# Side chains at the interface of a minibinder and a DUF4352 protein

The target is a DUF4352 domain-containing protein from a Sphingobacteriaceae bacterium.

Target sequence: MIPDSVTFSNHKVVLSIKNIKAKDVFNQPENDTSIEITYNLEVTNNDTINGKYIFINPKNFRLVLDNHHKLTHAFYNASGADPQSTTTSVGNIFNLPAKTKPVALDLFFADSVARVKINFK

Starting minibinder, 93 residues: SAFIIRLREMIEKVMKALKLYAKGKMSLEELKAAATDAFGEDSVSEQLGEDATVEDVVDIFDMYVDLLDYEGDEDDEEDRDEAREVIAAIRAQ

Folding the sequences together gives this model.
């Protein structure tokens, strides 16, 4: 039911979550483990050739856990796309406590919201 | 801004519907209709179709409350807190 990409049709934008990966990280000196989630954000601007540049800042995106808690990024990168083009933002990272399960990513653009499913390889 | 005023109104409308639903005074179909009318965008309408549950409505509502968190100010804090209490109550059922 939750898609892996979303079209904000009133803004002519498609956002897609690509290359999502999870990695266990052992933390010294705390002597515990956390989970690093990385993903790429693909931004497609479907506006006409004379349309407007679209700027996407993932700052407010939230990683949704199976207990409904939401996390903010450890690191993120904005990107933008000219009309009729696609760009990719890399280096988007969440740090999770061990034993937590991410289930979705909440996306925000202008006045629009959407939830996309997280599918690990 | 005009968007923030509309966002507050949309959240209040759906919160009232969620409260009525929780009391058994509104059906799921009425709740989905209220949420679709209030939020009114394609990404929401697609998620609130025939097979949608109250959890789907609550998840969408929660995202708009988060948006008010990002765009609003301290005057909205009590409204955000009330909305989050409604969310928690329904999820506990």
């Amino acid at each position: 039911m939750i898609p892996d990409s979303v079209t904000f049709s009133n803004h002519k934008v498609v956002l897609s979550i690509k290359n999502i990966k999870a990695k266990d990280v052992f933390n010294q000196p705390e002597n515990d483990t956390s989970i690093e989630i990385t993903y790429n954000l693909e931004v497609t601007n479907n506006d006409t050739i004379n349309g407007k540049y679209i700027f996407i800042n993932p700052k407010n995106f939230r990683l949704v856990l199976d207990n409904h808690h939401k996390l903010t990024h450890a690191f993120y990168n904005a990107s933008g796309a000219d009309p009729q083009s696609t760009t990719t933002s890399v280096g988007n990272i969440f740090n999770l406590p061990a034993k937590t399960k991410p289930v979705a990513l909440d996306l925000f653009f202008a006045d629009s919201v959407a939830r996309v499913k997280i599918n690990f390889k | 801004s005009a968007f923030i005023i509309r966002l507050r109104e949309m959240i209040e409308k759906v919160m009232k519907a969620l409260k009525l639903y929780a009391k058994g005074k509104m059906s799921l179909e009425e709740l989905k209709a209220a949420a679709t009318d209030a939020f009114g965008e394609d990404s929401v309408s697609e998620q609130l179709g025939e097979d949608a549950t109250v959890e789907d409505v609550v998840d969408i509502f929660d995202m708009y409350v988060d948006l008010l968190d990002y765009e609003g100010d301290e005057d909205d804090e009590e409204d955000r807190d009330e909305a989050r209490e409604v969310i928690a109550a329904i999820r506990a059922q």

All structures and effects on binding described here come from computation, with nothing measured in the lab.

## Helix 3 and the target strand around Val113

Round 1 tries Q47K, and the predicted strength of binding shrinks. Gln47, on binder helix 3, only grazes target Arg115, and lysine finds no steady partner. Binder Glu41 also loses its hydrogen bond to target Ser112, as does binder Ser43 to the backbone of target Val113. A positive charge near the arginine may be unwelcome. The starting sequence remains the working design.

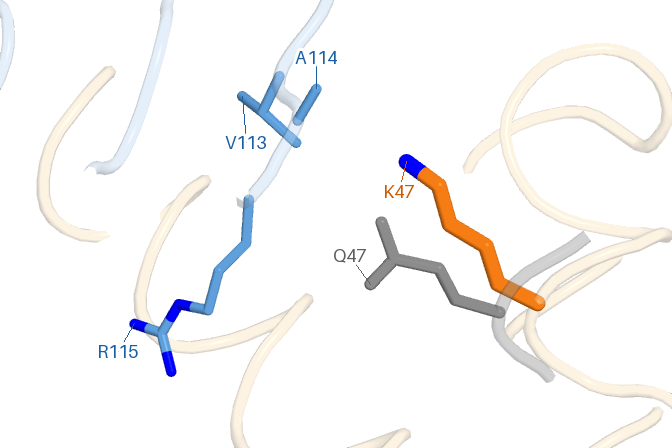
Q47K beside target Val113, Ala114 and Arg115, with the old side chain in gray, the new one in orange and target residues in blue. Only one of the repeated predictions is pictured each time, with dashes for its possible hydrogen bonds; the discussion ignores those that don't recur across predictions.

In round 2, S43G lowers predicted binding and is dropped. Ser43, also on helix 3, hydrogen-bonds to the backbone of target Val113, while glycine makes no lasting contact. Binder Glu41 again lets go of target Ser112. Position 43 seems to benefit from a polar side chain, and glycine's flexibility may also loosen the helix.

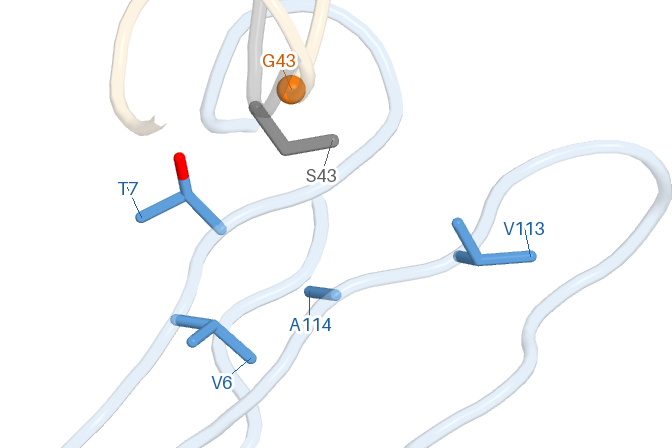
S43G with target Val6, Thr7, Val113 and Ala114.

## Helix 4 across the target's strands

Round 3 brings M63Y, which is predicted to associate far less readily than the working design. Met63, on binder helix 4, lies against target Asp106, Phe108, Val113, Ala114 and Arg115. With tyrosine there, the binder cannot be placed reliably. I read this as a shape problem: methionine can bend to follow the surface, and a broad, rigid ring cannot. Met63 stays.

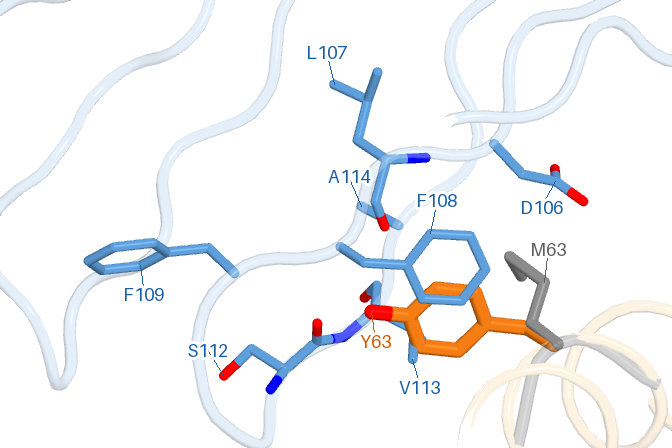
M63Y laid onto the earlier design's pose, near target Asp106, Phe108, Val113 and Ala114.

The round 4 binder, bearing D59E and Y64G, is expected to stick far worse than the working design. On helix 4, Asp59 forms a salt bridge with target Arg115, and Tyr64 rests against target Val113. Glutamate keeps the charge but lengthens the reach, while glycine removes the ring and tends to weaken helices. The variant has no dependable binding arrangement and either change could be responsible. Neither is kept.

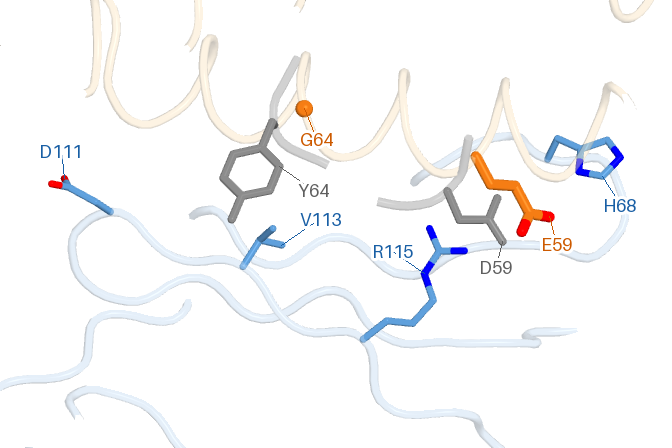
D59E and Y64G with target His68, Asp111, Val113 and Arg115.

For the Y70I variant of round 5, computed binding strength grows. Binder Tyr70, on helix 4, touches target Asn60, Arg62 and Phe108 and hydrogen-bonds to the arginine. Isoleucine keeps only Asn60 and Phe108, and target Arg62 now forms a salt bridge with binder Asp66. Binder Leu67 also reaches target Val113, although Met63 loses touch with target Phe108. The smaller side chain probably frees the arginine for a charged partner. Y70I joins the working design.

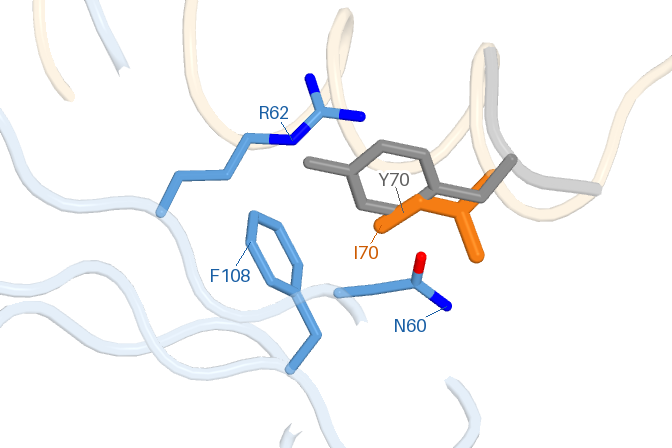
Y70I with target Asn60, Arg62 and Phe108.

In round 6, D66K sharply lowers predicted binding. Binder Asp66 sits against target Phe108 and bridges both target Arg62 and Lys70, despite the like charge of target Asp106 nearby. Lysine puts a positive charge between two positive partners, a likely reason why no convincing complex emerges. Asp66 is retained.

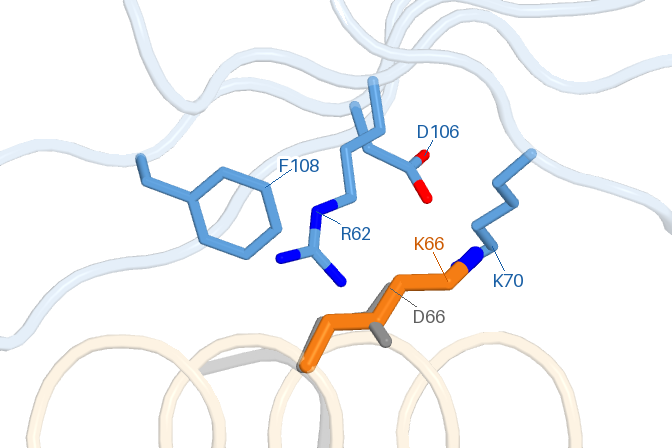
D66K laid onto the earlier design's pose, with target Arg62, Lys70, Asp106 and Phe108.

Round 7 combines D59K and R91I, and the modelled variant associates far less readily than the working design. Lysine turns the binder's partner for target Arg115 into a like charge. Isoleucine replaces Arg91, on binder helix 5, which leans on target His68. The binder's placement becomes uncertain. Repulsion is plausible, but the two effects cannot be separated, and both substitutions are discarded.

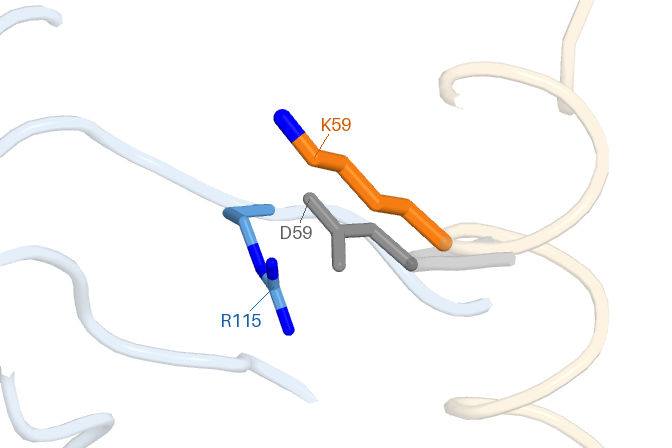
D59K with target Arg115.

The binder bearing F3L and M63F, in round 8, is predicted to stick far worse than the working design. Phe3, on binder helix 1, touches target Asp111, and Met63 covers target Asp106 and Val113 through Arg115. No trustworthy arrangement is found for the new side chains. This echoes the other aromatic ring tried at position 63, though Leu3 may contribute. Neither carries forward.

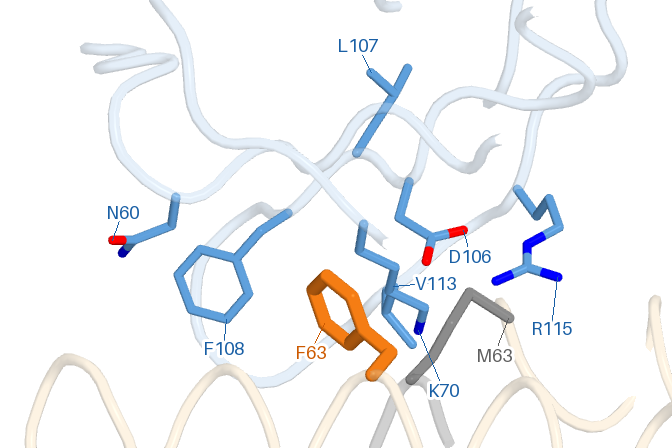
M63F near target Asp106, Phe108, Val113 and Arg115.

Round 9 tests D66H, and predicted binding strength shrinks greatly. Histidine is bulkier than aspartate and mostly neutral, so it cannot replace the salt bridges to target Arg62 and Lys70. Again the complex is poorly defined. Losing the negative charge appears costly even without a full reversal, and Asp66 stays.

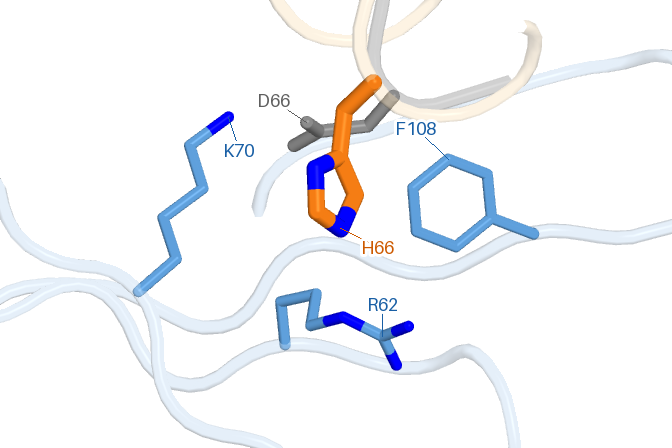
D66H with target Arg62, Lys70 and Phe108.

## The rim of the interface and target Asp111

In round 10, D62E with R91N lowers computed binding. On binder helix 4, Glu62 keeps the salt bridge that Asp62 makes with target Lys70, but Asn91 gives up the contact with target His68. Binder Tyr64 gains a hydrogen bond to the backbone of target Asp111, while binder Glu41 leaves target Ser112 and binder Asp66 fits less closely against target Arg62. The cost cannot be assigned to either substitution, and both are dropped.

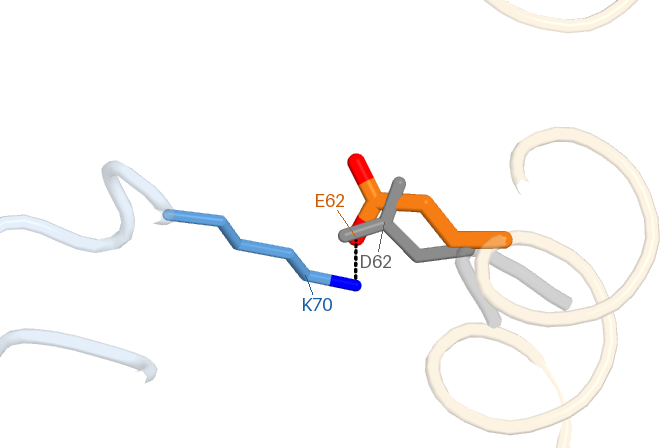
D62E with target Lys70.

Round 11 pairs F3L with Q47E, giving a variant expected to associate about as readily as the working design. Binder Leu3 touches target Asp111 as phenylalanine does, and position 47 has no steady partner before or after. Binder Val44 gains contact with target Val113 as Glu41 loses target Ser112. The ring at position 3 looks dispensable here, but the working design is unchanged.

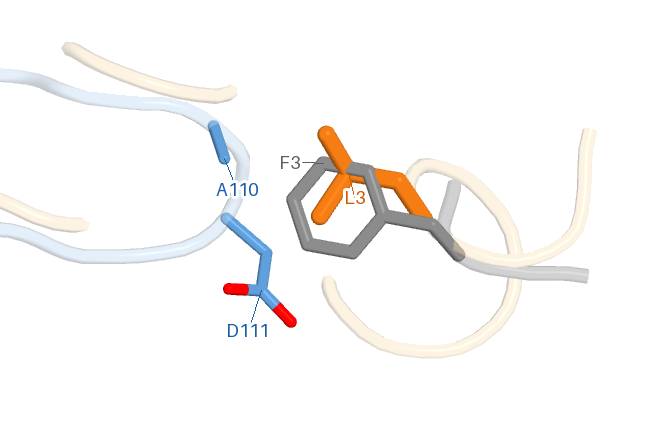
F3L with target Ala110 and Asp111.

The round 12 binder, bearing Y64K, is modelled as sticking worse than the working design. Lysine still touches target Val113 and adds a hydrogen bond to the backbone of target Asp111, while binder Glu41 separates from target Ser112. That separation also occurs in round 11 with no net cost, so the contacts explain little. Tyrosine may simply cover the valine better than a thin, charged chain does, and it stays.

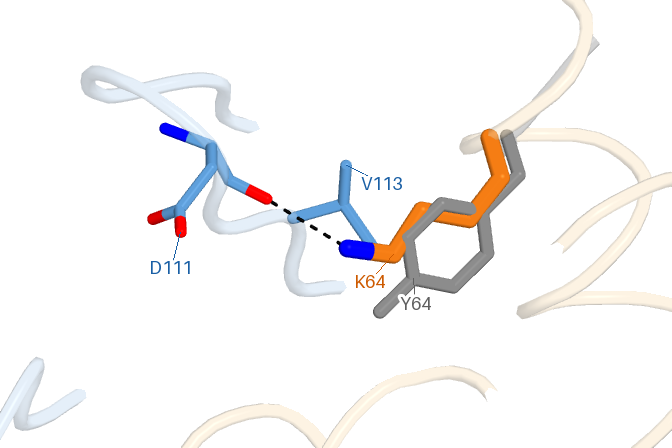
Y64K with target Asp111 and Val113.

With F3R and I70Y in round 13, predicted binding strength holds roughly level. Binder Arg3 turns a simple contact with target Asp111 into a salt bridge and hydrogen-bonds to the backbone of target Ala110. Binder Ser43 meets target Phe8, and binder Glu41 moves against the like-charged Asp111.

Binder Tyr70, meanwhile, keeps target Asn60 but loses Phe108. The links from binder Asp66 to target Arg62 and from binder Leu67 to target Val113 disappear, undoing the gains of round 5. Arg3 may be offsetting that loss, but it is not tested alone. The working design keeps Phe3 and Ile70.

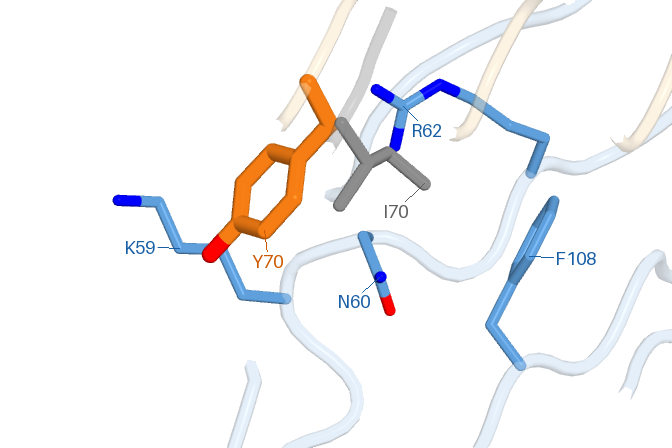
I70Y with target Lys59, Asn60, Arg62 and Phe108.

In round 14, S43D with D79R raises predicted binding. Binder Ser43 by now only brushes target Val113, whereas Asp43 hydrogen-bonds to both the side chain and backbone of Ser9, in a target loop. A carboxylate is well suited to accepting such bonds. Binder Val44 settles against target Val113, and Glu41 releases target Ser112. Position 79, on helix 5, has no steady target contact either way. The visible gains lie around Asp43, but an indirect effect of Arg79 cannot be excluded. Both enter the working design.

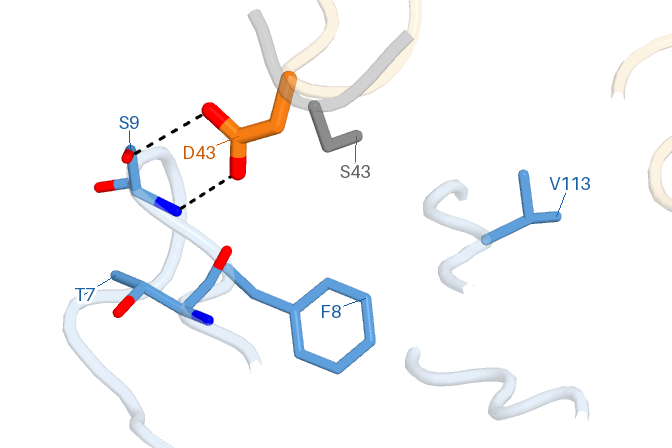
S43D with target Thr7, Phe8, Ser9 and Val113.

## Helix 4 beside target Arg62 and Phe108

Round 15 introduces D59A and D66A, and the variant is predicted to associate far less readily than the working design. Together they remove the binder's salt bridge to target Arg115 and the Asp66 bridges to target Arg62 and Lys70. No reliable complex results. Alanine is small and favors helices, so missing interactions are a likelier cause than crowding, though each position's share is unknown. Both aspartates stay.

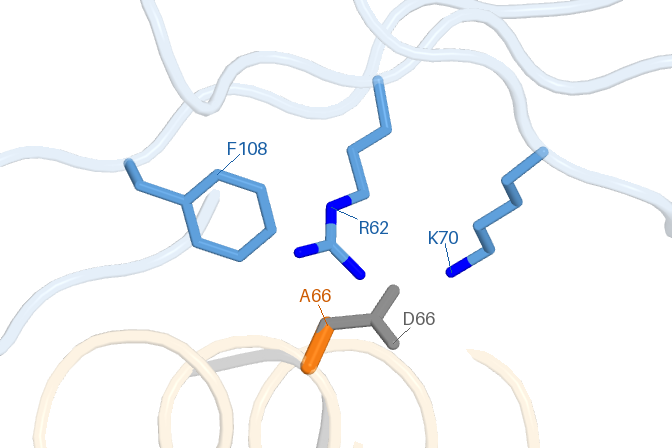
D66A laid onto the earlier design's pose, with target Arg62, Lys70 and Phe108.

The binder bearing D66I, in round 16, is expected to stick far worse than the working design. Isoleucine still lies against target Arg62 and Phe108 but forms neither salt bridge. Binder Asp69 loses its own bridge to target Arg62, and binder Leu67 leaves target Asp111. A new contact from binder Glu55 to target His68 and the removal of some like-charge pairings do not compensate. Filling this space is apparently not enough without the negative charge, so Asp66 remains.

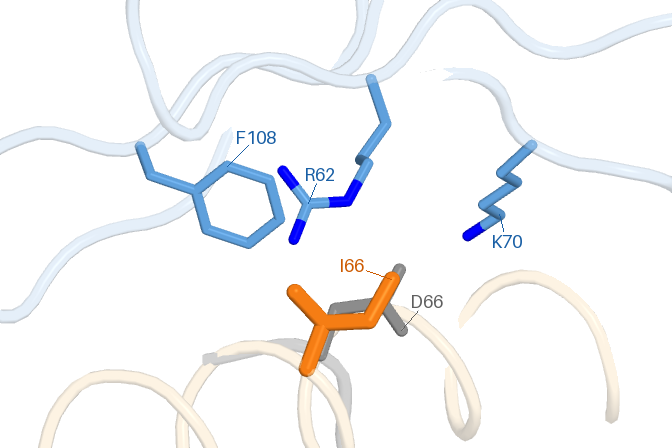
D66I with target Arg62, Lys70 and Phe108.

For the F3L and L67Y variant of round 17, computed binding strength shrinks steeply. Binder Leu3 keeps the contact with target Asp111. On helix 4, Leu67 touches target Phe108, Asp111 and Val113. Tyrosine trades Val113 for target Ala110, including a hydrogen bond to its backbone. Since Leu3 is tolerated in round 11, a poorer nonpolar fit at position 67 is a reasonable guess, but no variant isolates it. Neither substitution is kept.

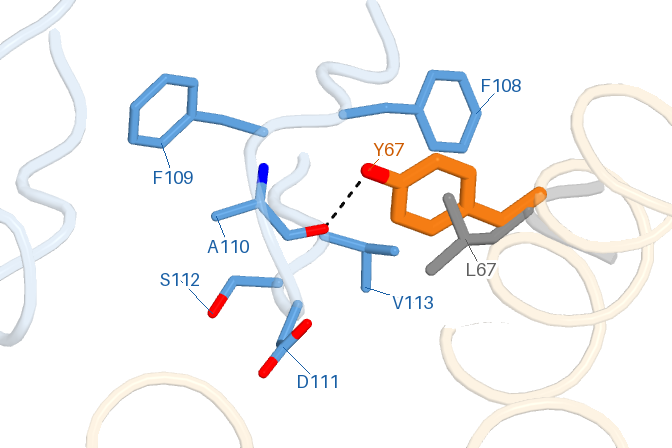
L67Y near target Phe108, Ala110, Asp111 and Val113.

## The interface as a whole

The best design comes from round 14 and carries S43D, Y70I and D79R. It is predicted to bind far better than the starting sequence, with a confidently modelled interface.

Final sequence: SAFIIRLREMIEKVMKALKLYAKGKMSLEELKAAATDAFGEDDVSEQLGEDATVEDVVDIFDMYVDLLDIEGDEDDEERRDEAREVIAAIRAQ

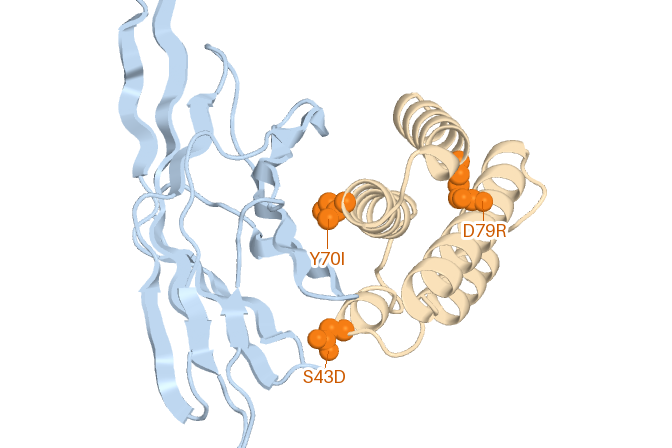
The whole final complex, with the target in pale blue, the binder in pale orange and the side chains that differ from the start as orange spheres.

The predictions favor a binder whose helix 4 lays nonpolar side chains over target Phe108 and Val113. That means flexible methionine at 63, leucine at 67, tyrosine at 64 and isoleucine at 70, which seems to leave target Arg62 free to pair with Asp66.

Around that patch, they favor acidic residues facing the target's positive charges. The clearest case is binder Asp66, bridging target Arg62 and Lys70. Binder Asp62 and Asp69 share those partners, and Asp59 pairs with target Arg115, although none of these three is tested alone. At the rim, the favored design has Asp43 accepting hydrogen bonds from target Ser9 and Arg91 against target His68. Position 3 appears more tolerant, and the Glu41 bond to target Ser112 seems expendable.

The models argue against removing the negative charge at 66, or placing glycine at 43 or lysine at 47 or 64. They also disfavor aromatic rings at 63 and, less certainly, at 67. An extra hydrogen bond is not enough reason to accept a substitution: the predictions favor keeping the nonpolar fit and its surrounding salt bridges intact.